# Fitting a nanobody to the loops and helices of a PfkB domain protein

This site poses a mixed chemical problem. It offers nonpolar side chains that can be buried, loop backbone that can take hydrogen bonds, and charges of both signs, and a binder has to accommodate them together. The target is a carbohydrate kinase PfkB domain-containing protein from a Candidatus Competibacteraceae bacterium, and the binder is a nanobody.

Target sequence: MYKRQEIPDPVIYHAFRRARRLGKRTYLNPSPWRQPDNELLALTDVLVVNVTEAEQLFDQPDLEMLTRDAWLEQLPALSQKIGWLGQWLVVTLAEAGCVAIDQAGQVVKQPAYPIRQIDATGAGDAFGCGLLWALGRSLPLTECLQIGNACGALIAAREGILEGLPRPAEVEAFRVAAASN

Starting nanobody: QVQLQESGGGLVQAGGSLRLSCAASERIDSFLAMGWFRQGPGKEREFAAAINWAGGRTYYADSVKGRFTISRDNDKNTVYLQMNSLKPDDTAVYYCAAIPPEGGRYANLKEAYDYWGQGTQVTVSS

In silico complex, binder last:
């Protein structure tokens, strides 16, 4: 049995430390899951995980069975269990959308946009890119999650993972159309 | 330079109570979090409790949960640790610590804390 141990590159660790001293935010999406060491997690401002990764992060089994509303009830205690002080911890729930908790312990949910899914490949990466784009514009957490979900939905509704990410105008048009319904 | 000064340590009988105070030289609302660590004889410094600025969330080690309560008074620039139902195993030097905005993002990791007090001794007799 091969024992996997991945320690972040010292260069990556120093880059995160420097970014935070310069007032920049740090983002971590450990997908596929690799056990980040505590020092790298301690330097992370925005953490995004899926449910499988959340089970490992929180050392808690059977989180796949939770509904989105059950996640809202449990995420505060789970984030406290690990001592989380980062700006946002986001758990993606695939077709159930996502939930997140902020530094104050306030939780939010964002349902998935209704789409006909063709291929979910790259949807997680598109979610992360949309979230980062919105974060860079200092948008409220709920809106950042909406943009991330919209990016993921647009990618999942089309084939191929080598096509470009949705442009901001496409995402905004999608969000406006969805809100009208 | 940020300075943290603990007070309130001392000798107490098992089952008794003490309240520790940590006065900061700067506004405590300028920190992401403040906390208490302790170091028993021959042991590593370990996490006890923390409180963050945003929302006032509190964090406790399992060994103290339900017995210790952390709180803050922004007007006095002070964080408190109320310690009830003390046990001999709680005997330690208690350190106040603080995380600046650029510091670590985990309340229970000593590596997240940049500023430390000198410590105050708590001794719990049997």
């Amino acid at each position: 049995m091969y024992k996997r141990q991945e320690i972040p590159d010292p260069v990556i660790y120093h880059a995160f430390r420097r970014a935070r001293r310069l007032g920049k935010r740090t983002y971590l999406n450990p997908s596929p899951w690799r056990q980040p060491d505590n020092e790298l997690l301690a330097l992370t401002d925005v953490l995004v995980v899926n449910v499988t990764e959340a089970e490992q992060l929180f050392d808690q089994p059977d989180l796949e069975m939770l509904t989105r509303d059950a996640w809202l009830e449990q995420l505060p205690a789970l984030s406290q269990k690990i001592g989380w002080l980062g700006q946002w911890l986001v758990v993606t729930l695939a077709e159930a959308g996502c939930v997140a908790i902020d530094q104050a312990g306030q939780v939010v949910k964002q349902p998935a946009y209704p789409i006909r899914q063709i291929d979910a490949t790259g949807a997680g990466d598109a979610f992360g890119c949309g979230l980062l784009w919105a974060l860079g514009r200092s948008l409220p957490l709920t809106e950042c999650l909406q943009i991330g979900n919209a990016c993921g939905a647009l990618i999942a509704a089309r084939e191929g993972i080598l096509e470009g990410l949705p442009r901001p105008a496409e995402v905004e048009a999608f969000r406006v159309a969805a809100a009208s319904n | 330079q940020v300075q943290l000064q603990e007070s309130g340590g001392g000798l107490v009988q098992a089952g008794g109570s003490l309240r520790l105070s940590c006065a900061a030289s700067e506004r405590i609302d300028s920190f992401l979090a403040m906390g208490w660590f302790r170091q028993g004889p021959g042991k590593e410094r370990e996490f006890a409790a923390a409180i963050n600025w945003a929302g006032g969330r509190t964090y406790y080690a399992d060994s103290v949960k339900g017995r210790f309560t952390i709180s803050r008074d922004n007007d006095k620039n002070t964080v408190y640790l109320q310690m009830n139902s003390l046990k001999p195993d709680d005997t330690a030097v208690y350190y106040c610590a603080a995380i600046p905005p650029e510091g670590g993002r985990y309340a229970n990791l000593k590596e997240a804390y940049d500023y430390w007090g000198q410590g105050t001794q708590v001794t719990v007799s049997s």

Nothing here rests on measurement: all structures and binding effects are computed. Numbering runs sequentially along each chain, not by an antibody scheme. Mutations are always in the binder, and each variant is made from and compared with the reference, the best design so far.

## CDR2, CDR1 and CDR3 at the interface

R57 in CDR2 hydrogen-bonds to target S79 and the P76 backbone, and lies against target Q80, A104 and G105. How would you describe the impact of R57F on binding?

Prediction: Negative, most likely. The model finds no reliable placement for this variant. A phenyl ring cannot donate arginine's hydrogen bonds, which may be the cause.

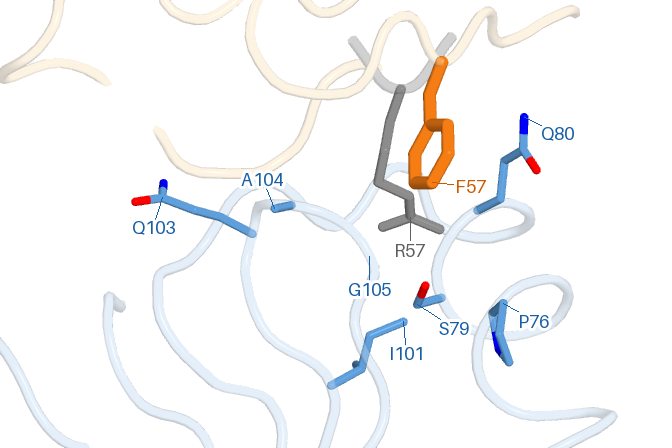
R57F near target P76, S79 and Q80, with the old side chain gray, the new one orange and target residues blue. Only one of the repeated predictions is pictured each time, with dashes for its possible hydrogen bonds; a bond that most other predictions lack is treated as absent in the text.

A33 in CDR1 rests on target L85. Hypothetically, would A33P make this binder worse or better?

Prediction: Much worse. No dependable complex emerges. The position may need a small residue with an ordinary backbone, whereas proline adds a ring and removes the amide hydrogen.

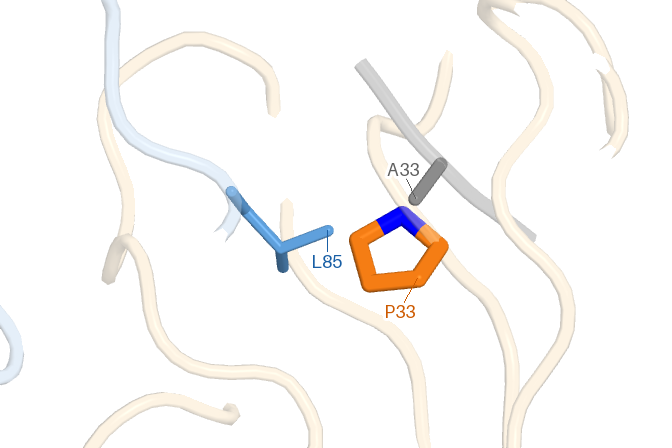
A33P beside target L85.

G104 in CDR3 only grazes target R20, A42 and L85. Pick the word for the G104P variant's binding: stronger or weaker?

Prediction: Neither; about equal. Proline still brushes target A42 and L85. The loop apparently tolerates stiffening here, and the reference stays.

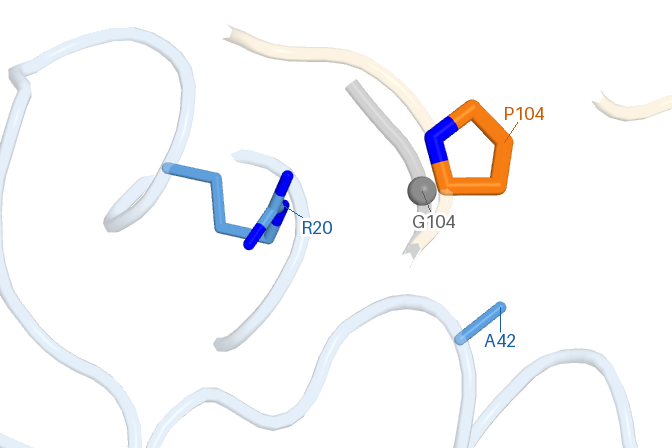
G104P with target R20 and A42.

A54 in CDR2 sits against target Q103 and A104. What is the impact of A54P on binding?

Prediction: Strongly positive, most likely. Proline touches the same residues, so the contacts alone do not explain the gain. Its ring may hold CDR2 in a shape that suits this target loop. The variant becomes the reference, and P54 is carried forward.

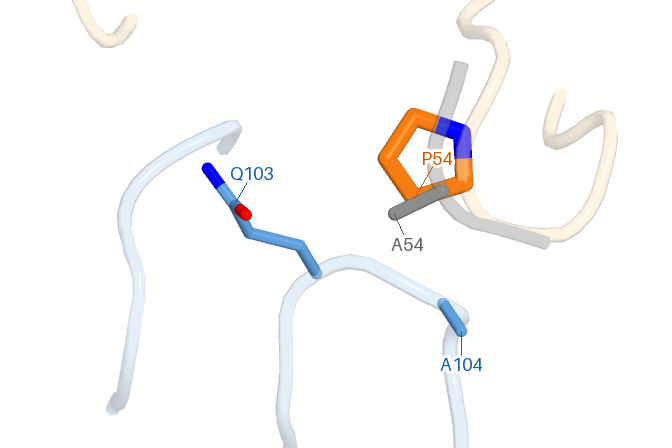
A54P with target Q103 and A104.

Y59 in CDR2 covers target Q80, G83 and L85 and hydrogen-bonds to the target's W84 backbone. Would Y59R make binding worse or better?

Prediction: Far worse. The variant cannot be placed with confidence. Arginine can donate hydrogen bonds, but probably cannot stand in for a broad aromatic face with a precisely held hydroxyl.

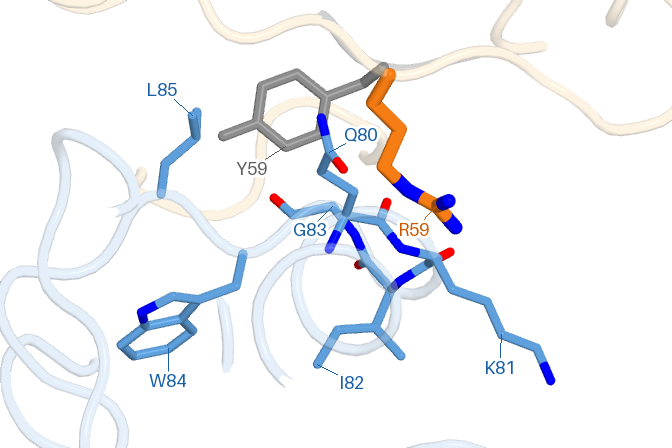
Y59R laid onto the earlier design's pose, near target Q80, G83, W84 and L85.

## Around target L85 and E39

I99 in CDR3 makes only glancing contact with target L85. Is the I99L variant's binding stronger or weaker?

Prediction: Weaker. Leucine grazes the same residue, but binder A33 loses its contact with target L85. Isoleucine's branching may support the neighbouring binder residues.

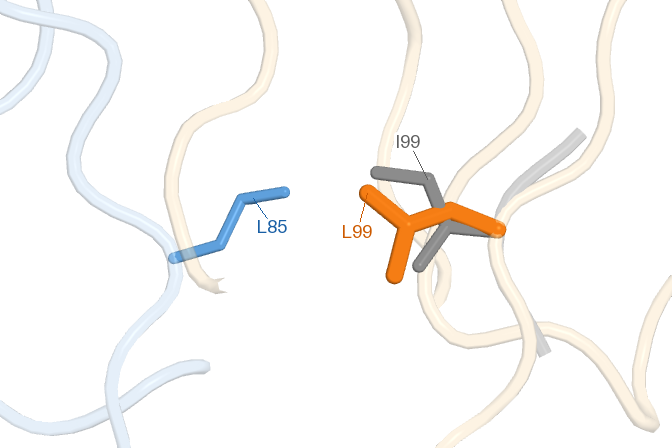
I99L near target L85.

E111 in CDR3 lies against target E39, bringing negative charges together. How would you describe the impact of E111Y?

Prediction: Strongly negative, most likely. Although the like-charge pairing is removed, no trustworthy binding arrangement results. The ring may be too bulky, or the acid may help organize CDR3.

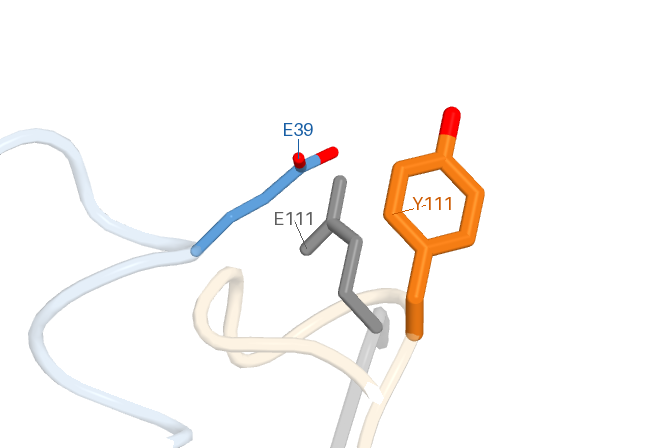
E111Y laid onto the earlier design's pose, beside target E39.

L32 in CDR1 leans on target L85. Hypothetically, would L32Y make this binder worse or better?

Prediction: Much worse. Tyrosine keeps that contact and adds a hydrogen bond to the target's L85 backbone. However, binder A33 loses target L85, and binder P54 loses target A104. The larger ring seems to disturb the surrounding fit by more than the new bond repays.

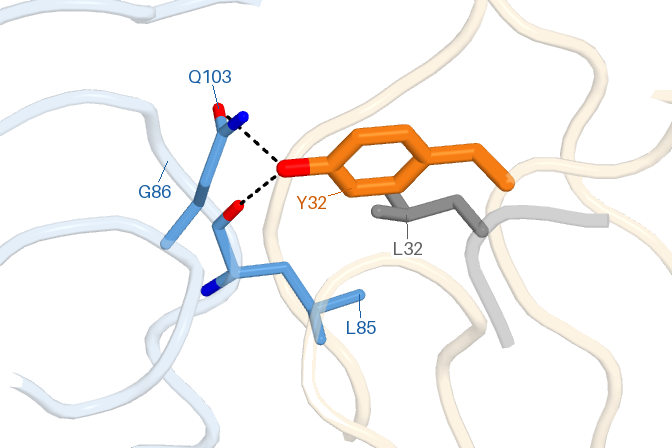
L32Y with target L85, G86 and Q103.

L32M gives the same leucine's place against target L85 to a flexible, unbranched chain. Stronger binding or weaker?

Prediction: Weaker. Methionine reaches target Q103 as well as L85, so lost contact is not the explanation. Leucine's shape may simply fit better.

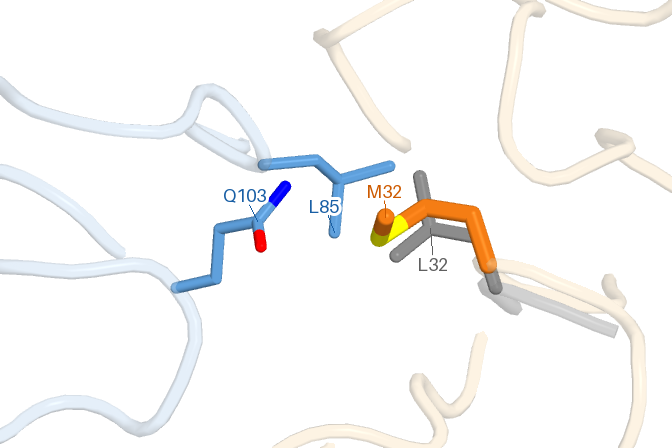
L32M with target L85 and Q103.

A33 presents just a methyl group to target L85. What impact does A33F have on binding?

Prediction: Strongly negative, most likely. As with proline, the model settles on no convincing complex. Both results suggest little room beyond alanine.

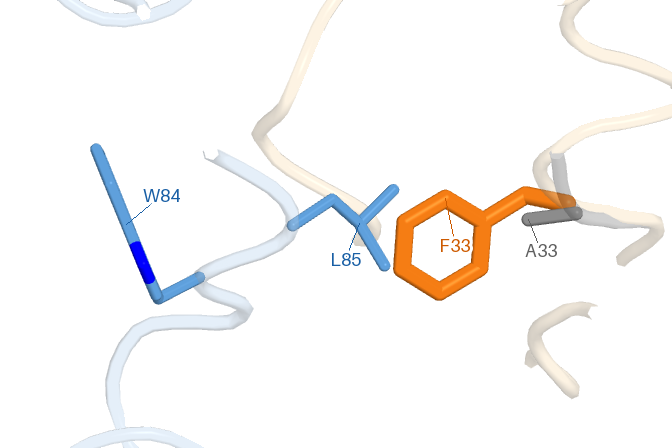
A33F laid onto the earlier design's pose, near target W84 and L85.

## CDR2 and the base of CDR3

In the reference, which now carries P54, R57 still bonds to target S79 and the P76 backbone and touches target Q80, A104 and G105. Would R57F make this binder worse or better?

Prediction: Far worse. This time the complex can be modelled, and phenylalanine retains only target Q80. Binder A33 and N52 lose target L85, and binder Y59 loses its bond to the target's W84 backbone. Arginine's hydrogen bonds probably steady this whole side of the interface.

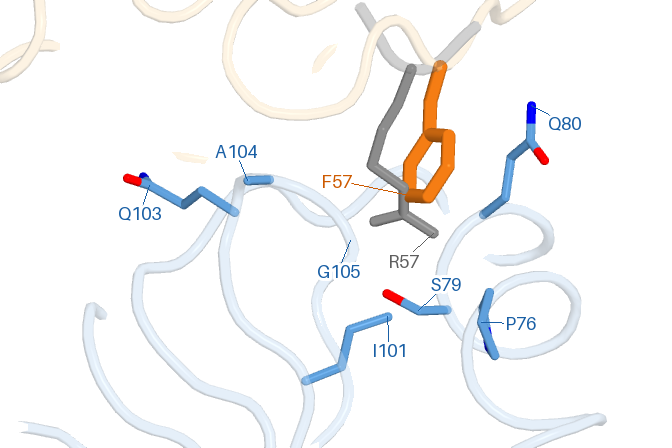
R57F in the P54 background, near target P76, S79, Q80 and A104.

I99S puts a small polar residue in place of the isoleucine that skims target L85. Pick the word for its binding: stronger or weaker?

Prediction: Weaker. Serine makes no persistent contact with the target. Since leucine also falls short, isoleucine's particular shape probably matters, perhaps for packing within the binder.

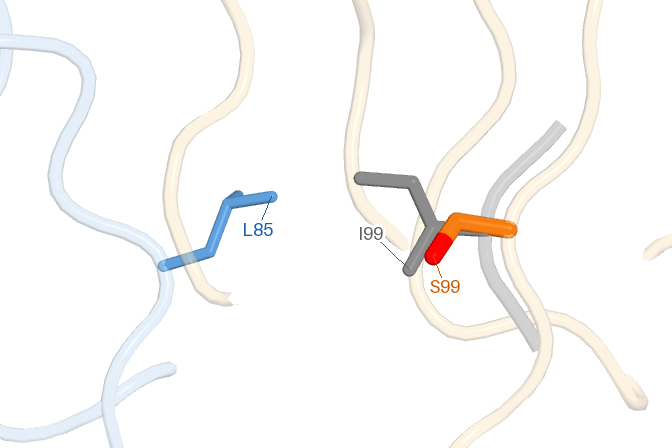
I99S near target L85.

Y59N shortens the residue that spans target Q80, G83 and L85 and bonds to the W84 backbone. How would you describe its impact?

Prediction: Strongly negative, most likely. Asparagine only skirts target Q80, K81 and G83. Binder N108 gains contact with target I82, but binder L32, N52 and R57 lose their links to target L85, Q103 and A104, respectively. As with arginine, polarity seems no substitute for tyrosine's ring and reach.

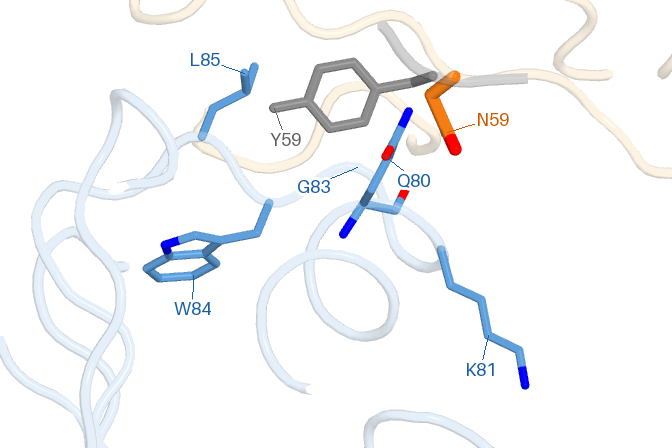
Y59N with target Q80, K81, G83, W84 and L85.

P54 nestles against target Q103 and A104. Hypothetically, would P54S make binding worse or better?

Prediction: Much worse. Serine has no lasting target contact. Binder N52 loses both target L85 and its bond to the Q103 backbone, and binder R57 loses target A104. This fits the idea that a rigid, nonpolar residue holds CDR2 against the target loop.

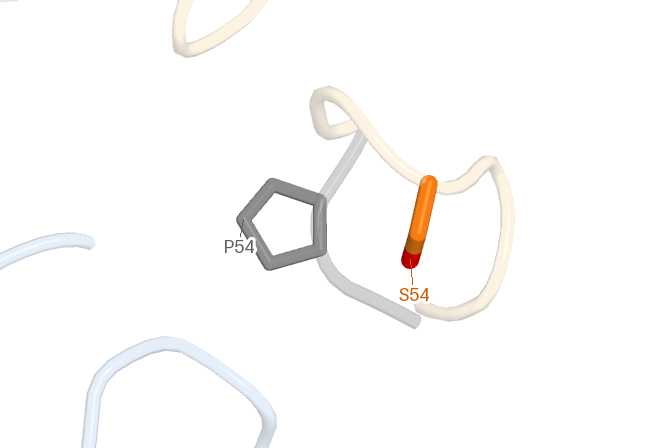
P54S, with the old binder laid onto the new pose and no target residue close enough to be drawn.

## CDR3 and CDR1 along the target's helices and loops

E111D shortens the acid that touches target E39. Is this variant's binding stronger or weaker?

Prediction: Neither; about equal. Aspartate no longer presses against target E39, though the like charges remain close. That packing appears dispensable, and either acid is better tolerated than tyrosine. The reference keeps E111.

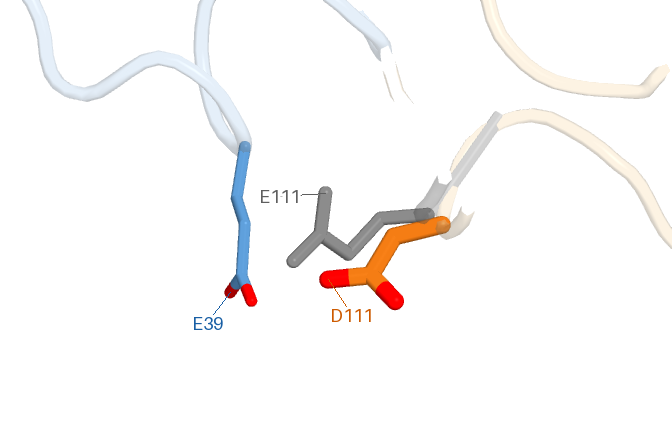
E111D beside target E39.

R105 in CDR3 forms a salt bridge with target D45, despite lying near the positive target R20. It touches target R20, A42, T44, L85 and G86, and its backbone bonds to those of A42, L85 and G86. What is the impact of R105P?

Prediction: Strongly negative, most likely. Proline contacts target L41, A42, T44 and W84 and keeps the backbone bonds to L85 and G86. The salt bridge and the bond to target A42 disappear, and binder A107 no longer packs against target G83. Lacking both a charge and an amide hydrogen, proline probably gives up more than it gains by ending the repulsion.

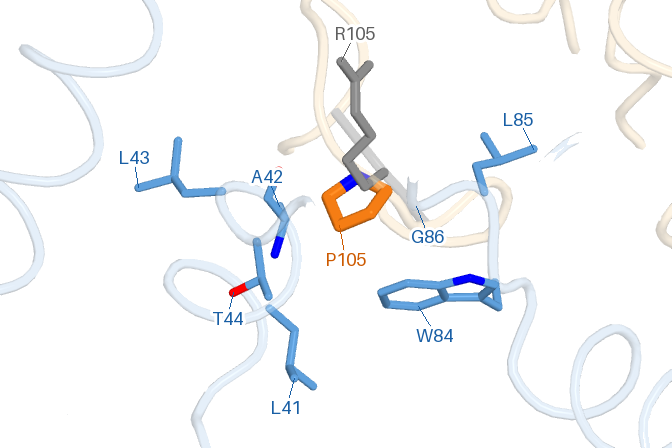
R105P with target L41, A42, T44, W84, L85 and G86.

L32I moves the branch point of the side chain resting on target L85. Would it make this binder worse or better?

Prediction: Worse. Isoleucine touches target L85 and Q103, and binder Y106 gains contact with target A42. The contacts do not account for the decline, but all the replacements here point to a preference for leucine's shape.

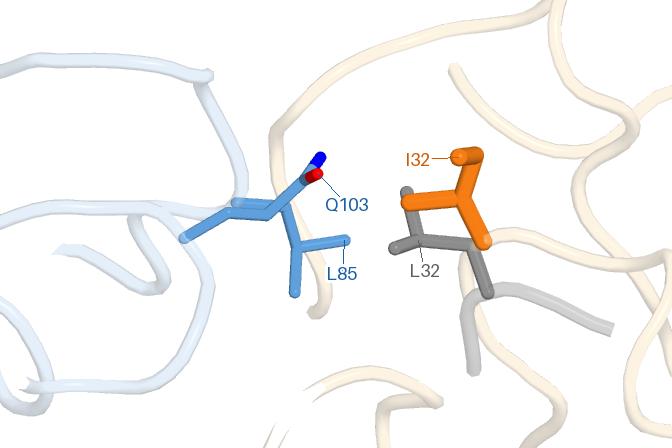
L32I with target L85 and Q103.

Y106 in CDR3 sits among target L41, I82 and W84. Pick the word for the Y106I variant's binding: stronger or weaker?

Prediction: Stronger. Isoleucine keeps target L41 and W84 and trades I82 for A42, while binder N52 loses contact with target L85. A compact aliphatic chain may suit this nonpolar patch better than a ring bearing a hydroxyl. This variant becomes the reference.

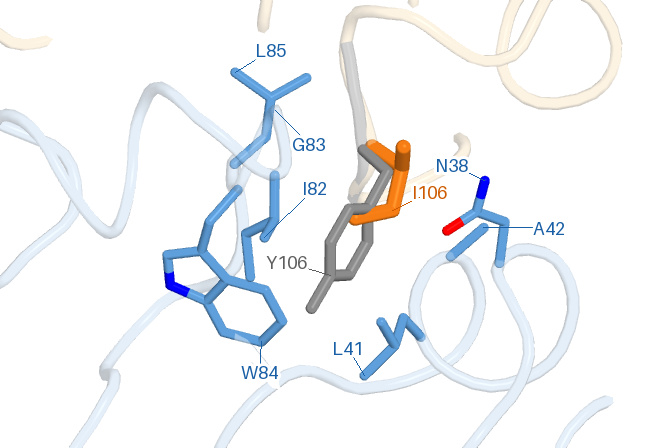
Y106I with target L41, A42, I82 and W84.

## The whole interface

The best design overall carries A54P and Y106I. It is predicted to bind far better than the starting nanobody, and its interface is modelled with confidence.

Final nanobody: QVQLQESGGGLVQAGGSLRLSCAASERIDSFLAMGWFRQGPGKEREFAAAINWPGGRTYYADSVKGRFTISRDNDKNTVYLQMNSLKPDDTAVYYCAAIPPEGGRIANLKEAYDYWGQGTQVTVSS

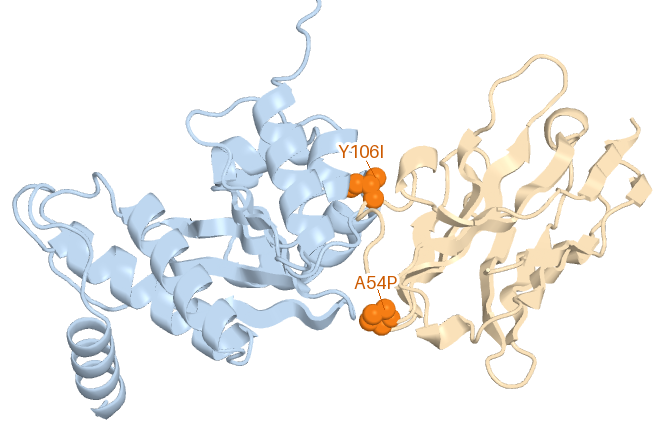
The final complex, with the target pale blue, the binder pale orange and the side chains that differ from the start as orange spheres.

The predictions favor a binder that closes around the target loop from G83 to G86. Binder L32 and the small A33 meet target L85, with I99 nearby, while Y59 supplies an aromatic face and a bond to the target's W84 backbone. In CDR2, they favor a rigid proline at 54 against target Q103 and A104, and arginine at 57 to bond with target P76 and S79. In CDR3, they favor arginine at 105 for target D45, backbone pairing through binder 105 and 107, and a branched aliphatic residue at 106 for target L41, A42 and W84.

Binder position 104 accepts glycine or proline, and 111 accepts either acid. The predictions argue against aromatic rings at binder 32, 33, 57 and 111, proline at 33 and 105, serine at 54 and 99, and arginine or asparagine at 59. Even conservative swaps at 32 and 99 cost predicted binding, so this target appears to reward exact shape more than added contact.